Engineer: The target is an XRE family transcriptional regulator from Gammaproteobacteria.

Target sequence: MKALGGIVKTLRLKAGLSQQELAEHVGVTKSTISQWERSVFYPKHKYINQLAKFFGKSTNEILGIDKTKIEEDCSCESEHEYEEITKIPFYNSINAAAGNGYQNDDNNSYDYEFIRLKDLPYRKNYDQFCCINVIGDSMEPVLKNGSLIVVDSSQKDIVDGSMYVFVQDDFIRVKIFSYEKQQIKISSYNSRYKDEYYRFDEVSNLYIVGKVVFHATKID

Starting binder: MKFKKISHEEFYDLMEKLLEKNPNFQLGIQPLPDKKIRYSIKLLDSDEPVLAFILGPDGEILSFEILSPEFDLIDKEHLEEFLEGIREEQ

Co-folded model of the target and the binder:
């Protein structure tokens, strides 16, 4: 799993240890540490316990299962050298809504993505964050079909130059919003798509799902 | 404080003038039911609003809220000019 390998690497580097030095402390080979950090193999439970004890962390912290309160209680704020990660719900509603609308239940059919906190804007909590896959080519070349986007659904006010997921005429869309000559301009990164303009008194018929705050796009 | 009726276009123009003098702040606009619009001022690096107004479709200012202590960072002279531009005349 991605979280464990990255966590071990971060904790090792924070401690100033080489892979060989960590291997000696844990009782494995350097190659084994390298394989764990690259997520080629997962450690057996005894090694998870040894890593937790060695780094002063819980086994859940090593596994990336319960990262929030225990890591905060450890008060590693002054040593933010390792990456904090949050769990973000993944909704298939955008992928399904190409013909079906946005209607999924809160906890059914959810997967999760683990996103580094440094890649997200600061929040007191991330309960209003979700992620989806982009459908279509209107945001190319920046967002390709299938790109992962993270949405902050608490941010429903339109800010100049920001990207939003919104509903219009029963379709879910992802576009850039800006202000131009006292109008809201909705635009696409793909120049084949024309800009749309709404007066401020016309925008009330748009339902903003939230602000796009992060994306991951595969490069071929 | 009592507010006059003001068109959405005139309100936006006053807001834009205020923000020209306050470059660390930005405008947020949220459509609401019944053709109401929430206008907010936010710090660029915060995403949390420091103040907000709700305007009705007829230009009635339905609410005004100060939402955070960073409100005090807004340039006082230009904020007073903005507030005077929306205040009901006596």
């Amino acid at each position: 799993m991605k979280a464990l390998g990255g966590i071990v690497k971060t904790l090792r580097l924070k401690a100033g240890l080489s892979q060989q030095e960590l291997a000696e402390h844990v009782g494995v080979t350097k190659s084994t540490i390298s394989q764990w950090e690259r997520s080629v193999f997962y450690p057996k439970h005894k090694y998870i316990n040894q890593l937790a004890k060695f780094f002063g962390k819980s086994t859940n912290e090593i596994l990336g299962i319960d990262k929030t309160k225990i890591e905060e209680d450890c008060s590693c704020e002054s040593e933010h050298e390792y990456e904090e990660i949050t769990k973000i719900p993944f909704y298939n509603s955008i992928n399904a809504a190409a013909g079906n609308g946005y209607q999924n239940d809160d906890n059914n059919s959810y997967d999760y993505e683990f996103i580094r906190l440094k890649d997200l804007p600061y929040r007191k909590n991330y309960d209003q964050f979700c992620c989806i896959n982009v459908i279509g080519d209107s945001m190319e070349p920046v967002l390709k079909n299938g790109s992962l986007i993270v949405v902050d659904s608490s941010q429903k006010d339109i800010v100049d130059g920001s990207m939003y997921v919104f509903v219009q005429d029963d379709f879910i869309r992802v576009k850039i919003f800006s202000y131009e000559k006292q109008q809201i301009k909705i635009s696409s990164y793909n120049s084949r798509y024309k800009d749309e303009y709404y007066r401020f008194d016309e925008v009330s018929n748009l339902y903003i799902v939230g602000k796009v705050v992060f994306h991951a796009t595969k490069i071929d | 404080m009592k507010f006059k009726k003001i068109s959405h276009e005139e309100f936006y123009d006053l807001m834009e003038k205020l923000l020209e003098k306050n470059p660390n702040f930005q405008l947020g606009i949220q459509p609401l039911p019944d053709k109401k619009i929430r206008y907010s001022i936010k710090l660029l690096d915060s995403d949390e609003p420091v103040l907000a107004f709700i305007l009705g479709p007829d230009g009635e200012i339905l609410s005004f809220e100060i939402l955070s202590p960073e409100f005090d960072l807004i340039d006082k002279e230009h904020l007073e000019e903005f507030l005077e531009g929306i205040r009901e005349e006596q």

Analyst: Every structure and outcome here is computed, with no experimental confirmation.

Engineer: The first round is Glu9→Tyr + Gln26→Glu. The binder's Glu9, in helix 1, grazes target Gln182; Gln26, in strand 1, rests on target Val159. A gain or a loss for binding?

Analyst: A predicted loss, so the starting design remains the incumbent. Tyr9 lies against Gln182 and Glu26 keeps Val159, but the pose shifts and binder Asp47 loses its salt bridge to target Lys211. Either substitution could be responsible.

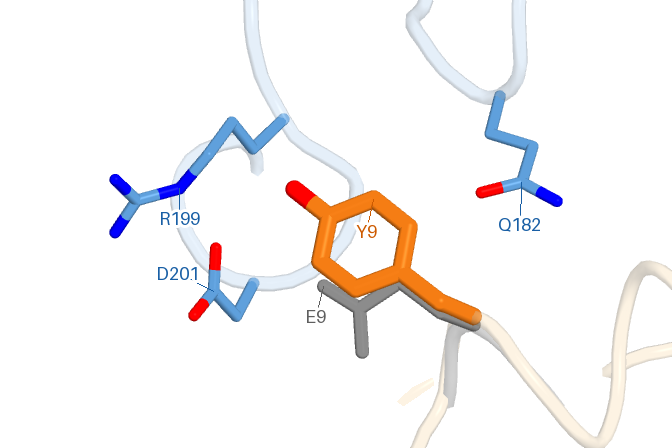
Glu9→Tyr near target Gln182, Arg199 and Asp201, with the old side chain gray, the new one orange and target residues blue. Only one of the repeated predictions is pictured each time, with dashes for its possible hydrogen bonds; the discussion ignores those that don't recur across predictions.

Engineer: Good or bad for binding: Tyr12→Phe + Tyr39→Phe? Tyr12, in helix 1, contacts target Phe200, which Tyr39, in strand 2, only brushes.

Analyst: Good, by prediction, and this becomes the incumbent. Phe12 meets target Tyr179, Gln182 and Phe200, while Phe39 makes no lasting contact. Binder His8 and Glu9 now reach Phe200, and Asp13 reaches Gln182. Shedding hydroxyls may let the helix settle against this aromatic patch, though neither substitution is isolated.

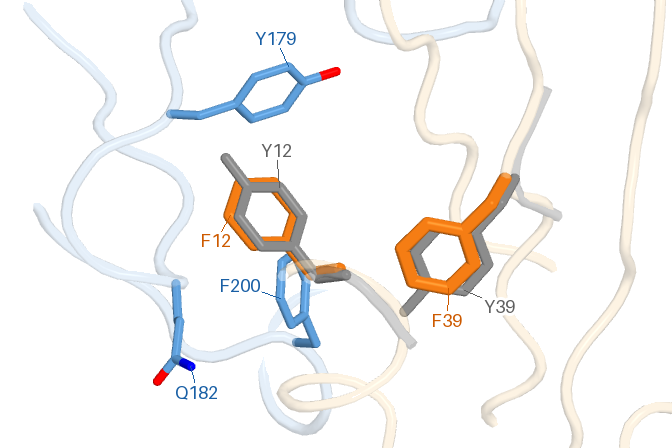
Tyr12→Phe + Tyr39→Phe with target Tyr179, Gln182 and Phe200.

Engineer: What would you expect from Lys35→Glu + Lys42→Glu, both in strand 2? Lys35 skims target Ser204, and Lys42 hydrogen-bonds to target Gln155.

Analyst: Probably much weaker binding. Glu35 still skims Ser204, but Glu42 gives up the hydrogen bond and sits near target Asp157. Repulsion between those acids is a likely cause.

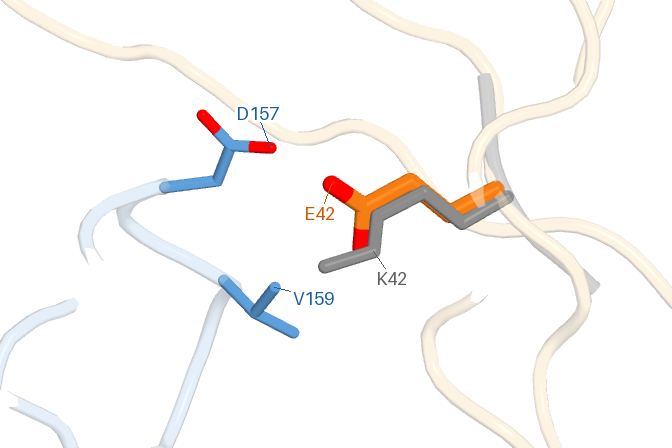
Lys42→Glu near target Asp157 and Val159, with the old binder overlaid on the new pose.

Engineer: Should Gln30→Leu + Arg38→Thr bind worse than the incumbent? Gln30, in strand 1, lies against target Lys156 and Asp157; Arg38, in strand 2, forms a salt bridge with Asp157.

Analyst: No, it is predicted to bind about the same, so the incumbent stays. Leu30 keeps both neighbors, while Thr38 loses touch with the target. The pose shifts and binder Lys42 trades Gln155 for Asp157, perhaps offsetting the missing bridge.

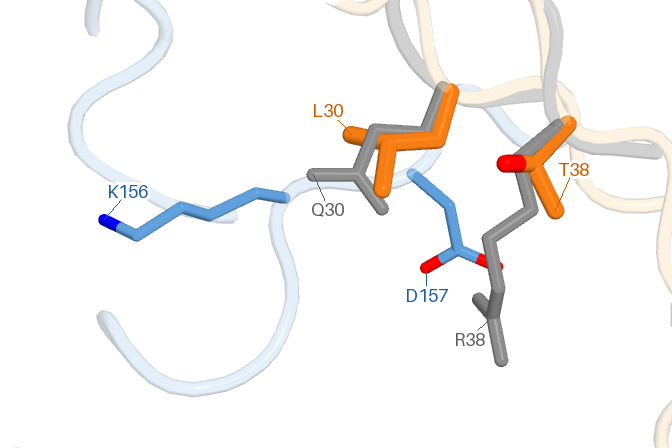
Gln30→Leu + Arg38→Thr near target Lys156 and Asp157, with the old binder overlaid on the new pose.

Engineer: Is Gly28→Met + Gln30→Thr a gain or a loss? Gly28, in strand 1, lightly touches target Asp157, Ile158, Val159 and Tyr179, beside Gln30's contacts with Lys156 and Asp157.

Analyst: A large predicted loss. Met28 presses on Asp157 and Val159, and Thr30 hydrogen-bonds to Asp157, but binder Ser40 and Lys42 lose their hydrogen bonds to Asp157 and Gln155, respectively. Methionine may crowd a spot suited to glycine, though threonine could contribute.

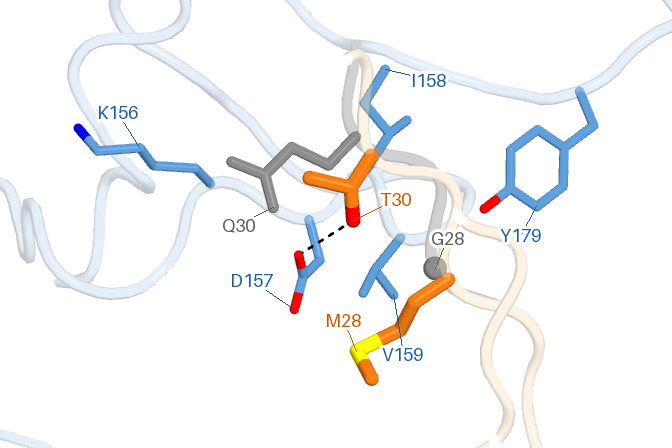
Gly28→Met + Gln30→Thr with target Lys156, Asp157, Ile158, Val159 and Tyr179.

Engineer: Good or bad: His8→Met + Leu27→Arg? His8, in helix 1, touches target Phe200. Leu27, in strand 1, rests on target Tyr179 and hydrogen-bonds to it through the backbone.

Analyst: Very bad, in the prediction. Both new residues keep those partners, but the backbone bond goes, as do helix contacts from Glu9, Phe12 and Asp13. A long, charged arginine plausibly disrupts the aromatic patch.

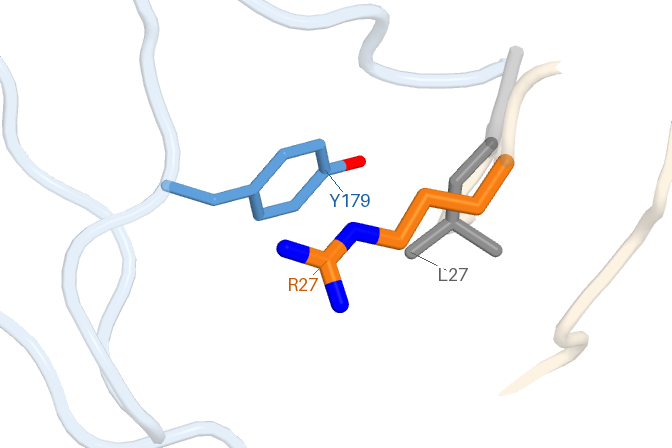
Leu27→Arg beside target Tyr179.

Engineer: What might His8→Met + Gln30→Ile do to binding? These are again the residues facing target Phe200 and the Lys156–Asp157 stretch.

Analyst: Probably weaken it. The replacements keep those contacts, but binder Glu9 leaves Phe200 and Leu27 loses its backbone bond to Tyr179. Both Met8 variants show these losses, casting suspicion on methionine without isolating it.

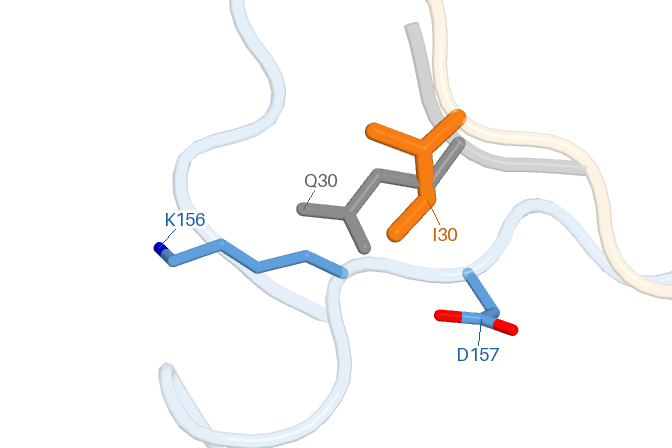
Gln30→Ile with target Lys156 and Asp157.

Engineer: Should Glu9→Ser + Gln30→Lys bind worse than the incumbent? Glu9 currently touches target Gln182 and Phe200; Gln30 touches Lys156 and Asp157.

Analyst: Yes, far worse by prediction. Ser9 retains only Gln182, and Lys30 just grazes Asp157. Binder Phe12 and Asp13 lose Gln182, and Lys42 loses its bond to Gln155, suggesting that both helix and strands loosen.

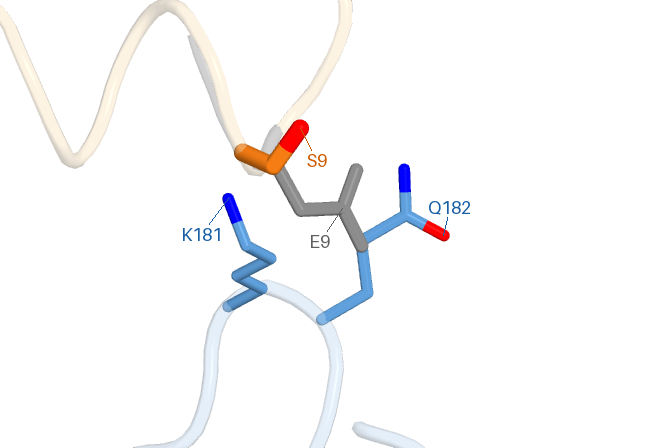
Glu9→Ser near target Lys181 and Gln182, with the old binder overlaid on the new pose.

Engineer: Gain or loss for Gln30→Lys + Asp47→Phe? Gln30 has the same partners. Asp47, in a loop, forms a salt bridge with target Arg123 and a backbone hydrogen bond to Gln155, but lies near the like-charged Asp152.

Analyst: Neither is predicted. Lys30 contacts Asp157, and Phe47 lies against target Tyr122 and Gln155. New packing and relief from repulsion may balance the lost bonds. Lys30 seems tolerable here, which hints at Ser9 in the previous round.

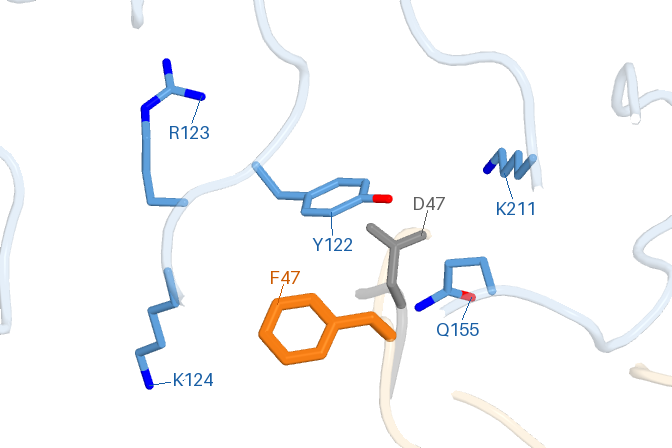
Asp47→Phe with target Tyr122, Arg123, Lys124, Gln155 and Lys211.

Engineer: Good or bad: Pro31→Tyr + Ile37→Val? Pro31, in strand 1, sits against target Ile158 and Val203; Ile37, in strand 2, against Phe200.

Analyst: Very bad, as modelled. Tyr31 adds contacts with target Ile184 and Phe200, including a hydrogen bond to the latter's backbone, while Val37 hardly reaches Phe200. The pose shifts, and binder Glu9, Lys42 and Asp47 lose contacts. The bulky ring may displace the binder, or valine may be too short.

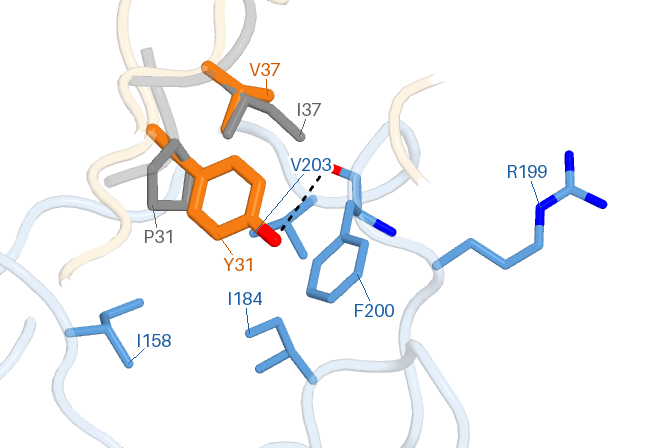
Pro31→Tyr + Ile37→Val with target Ile158, Ile184, Arg199, Phe200 and Val203, the old binder overlaid on the new pose.

Engineer: What do you expect of Phe12→Trp + Asp47→Ile? Phe12 meets target Tyr179, Gln182 and Phe200, while Asp47 holds Arg123 and Gln155.

Analyst: Probably weaker binding. Trp12 keeps the same partners, but binder His8 and Glu9 lose Phe200, perhaps pushed off by the larger ring. Ile47 touches target Tyr122 and Gln155 without the salt bridge, which may also cost something.

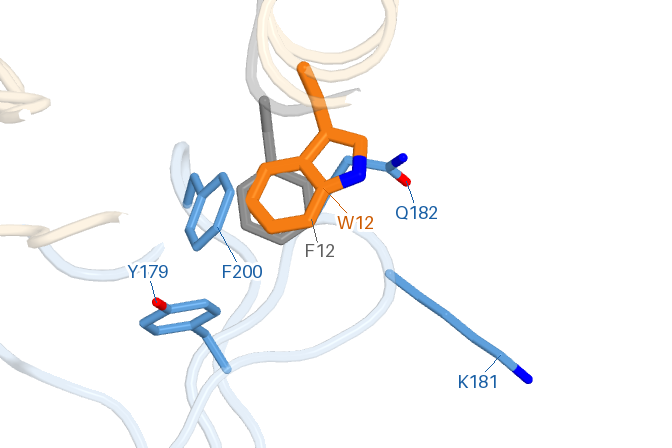
Phe12→Trp with target Tyr179, Lys181, Gln182 and Phe200.

Engineer: Should Gln26→Asn + Asp47→Glu bind worse than the incumbent? Gln26 rests on target Val159, and Asp47 pairs with Arg123 and Gln155.

Analyst: No, about the same is expected. Asn26 keeps Val159, and Glu47 keeps the salt bridge and backbone bond. Both preserve the original chemistry, which likely explains the tolerance.

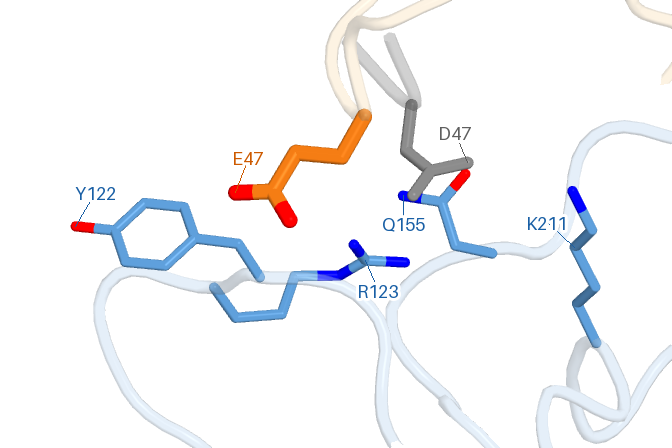
Asp47→Glu with target Tyr122, Arg123, Gln155 and Lys211.

Engineer: Is Glu9→Asp + Pro31→Asn a gain or a loss? Glu9 touches target Gln182 and Phe200; Pro31 touches Ile158 and Val203.

Analyst: Neither, by prediction. In a shifted pose, Asp9 forms a salt bridge with target Arg199 and Asn31 hydrogen-bonds to Phe200's backbone. These may compensate for packing lost at position 31 and along the helix.

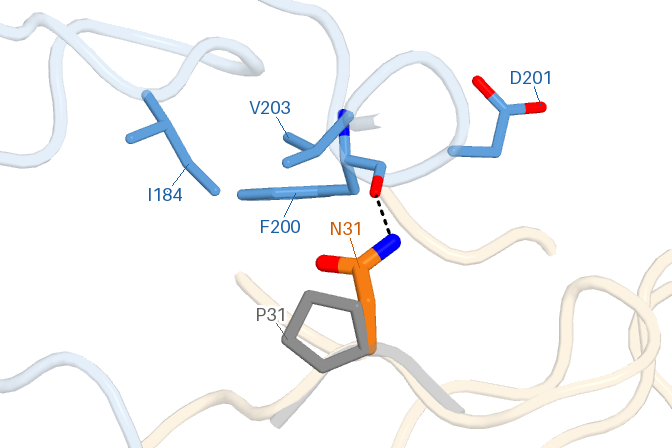
Pro31→Asn with target Ile184, Phe200, Asp201 and Val203, the old binder overlaid on the new pose.

Engineer: Good or bad: Lys42→Gly + Asp47→Glu? Both original residues hydrogen-bond to target Gln155, and Asp47 also pairs with Arg123.

Analyst: Bad, in the prediction. Glu47 keeps its bonds, but Gly42 makes no stable contact and binder Gln30 loses Asp157. Since Glu47 is tolerated alongside Asn26, removing the lysine is the likelier cause.

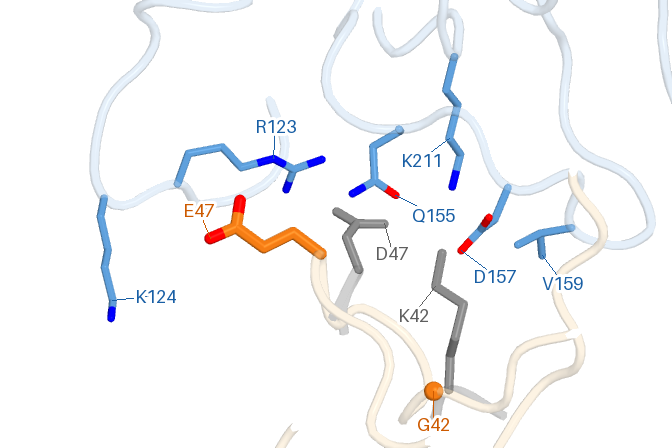
Lys42→Gly + Asp47→Glu with target Arg123, Lys124, Gln155, Asp157, Val159 and Lys211.

Engineer: What would Leu27→Pro + Ile37→Leu do? Leu27 has its packing and backbone bond with target Tyr179; Ile37 contacts Phe200.

Analyst: Probably nothing overall, so the incumbent stays. The pose shifts and Pro27 loses the bond, only brushing target Ile158, Val159 and Tyr179. Leu37 reaches Ser204 as well as Phe200, so a gain may be cancelling a loss.

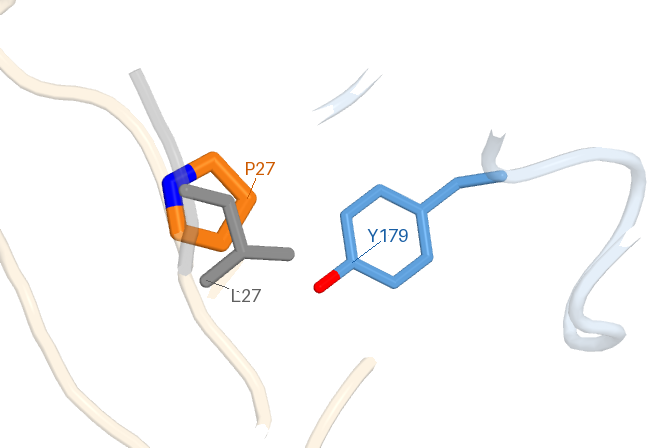
Leu27→Pro beside target Tyr179.

Engineer: Should Ile37→Leu + Leu44→Val bind worse than the incumbent? Ile37 lies against target Phe200; Leu44, in a loop, has no persistent target contact.

Analyst: No, it is predicted to bind better and becomes the incumbent. Leu37 again spans Phe200 and Ser204, while Val44 stays clear of the target. Leucine's shape probably fits this surface better, although an indirect effect of valine remains possible.

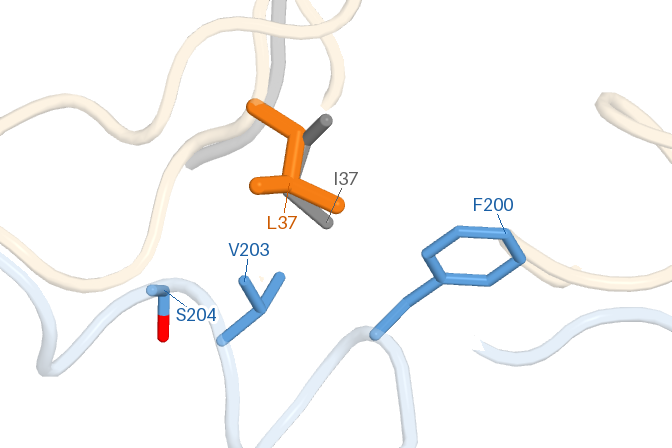
Ile37→Leu with target Phe200, Val203 and Ser204.

Engineer: Which design is best overall?

Analyst: That one, carrying Tyr12→Phe + Ile37→Leu + Tyr39→Phe + Leu44→Val. It is predicted to bind far better than the start, with a confidently modelled interface.

Final binder: MKFKKISHEEFFDLMEKLLEKNPNFQLGIQPLPDKKLRFSIKLVDSDEPVLAFILGPDGEILSFEILSPEFDLIDKEHLEEFLEGIREEQ

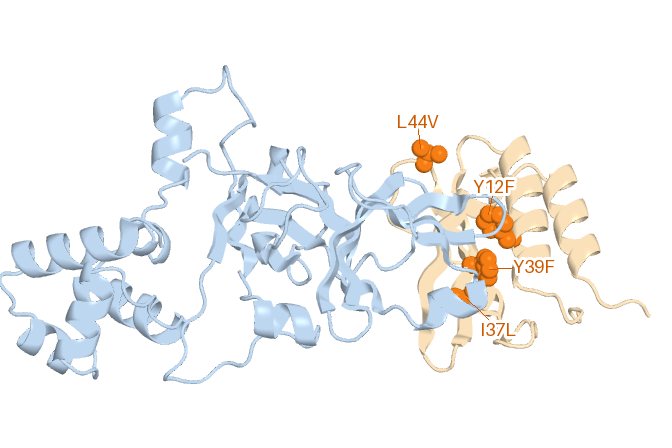
The final complex, with the target pale blue, the binder pale orange and side chains that differ from the start as orange spheres.

Engineer: What does this target want from a binder?

Analyst: The predictions favor moderately sized hydrophobic side chains around target Tyr179 and Phe200: the binder's Phe12, Leu27, Ile29 and Leu37. Binder Ile29 also pairs its backbone with target Ile158, Pro31 fits against Val203, and helix residues His8, Glu9 and Asp13 complete the contact with Phe200 and Gln182.

Around target Gln155 and Asp157, they favor positive charge and hydrogen-bond donors, supplied by binder Arg38, Ser40 and especially Lys42. An acid at binder position 47 suits target Arg123, though phenylalanine appears tolerable.

They argue against an acid or glycine at binder position 42, arginine at 27, methionine at 8, serine or tyrosine at 9, and added bulk such as Trp12, Met28 or Tyr31, even where it adds contacts. All substitutions come in pairs, so each single-position preference is an inference.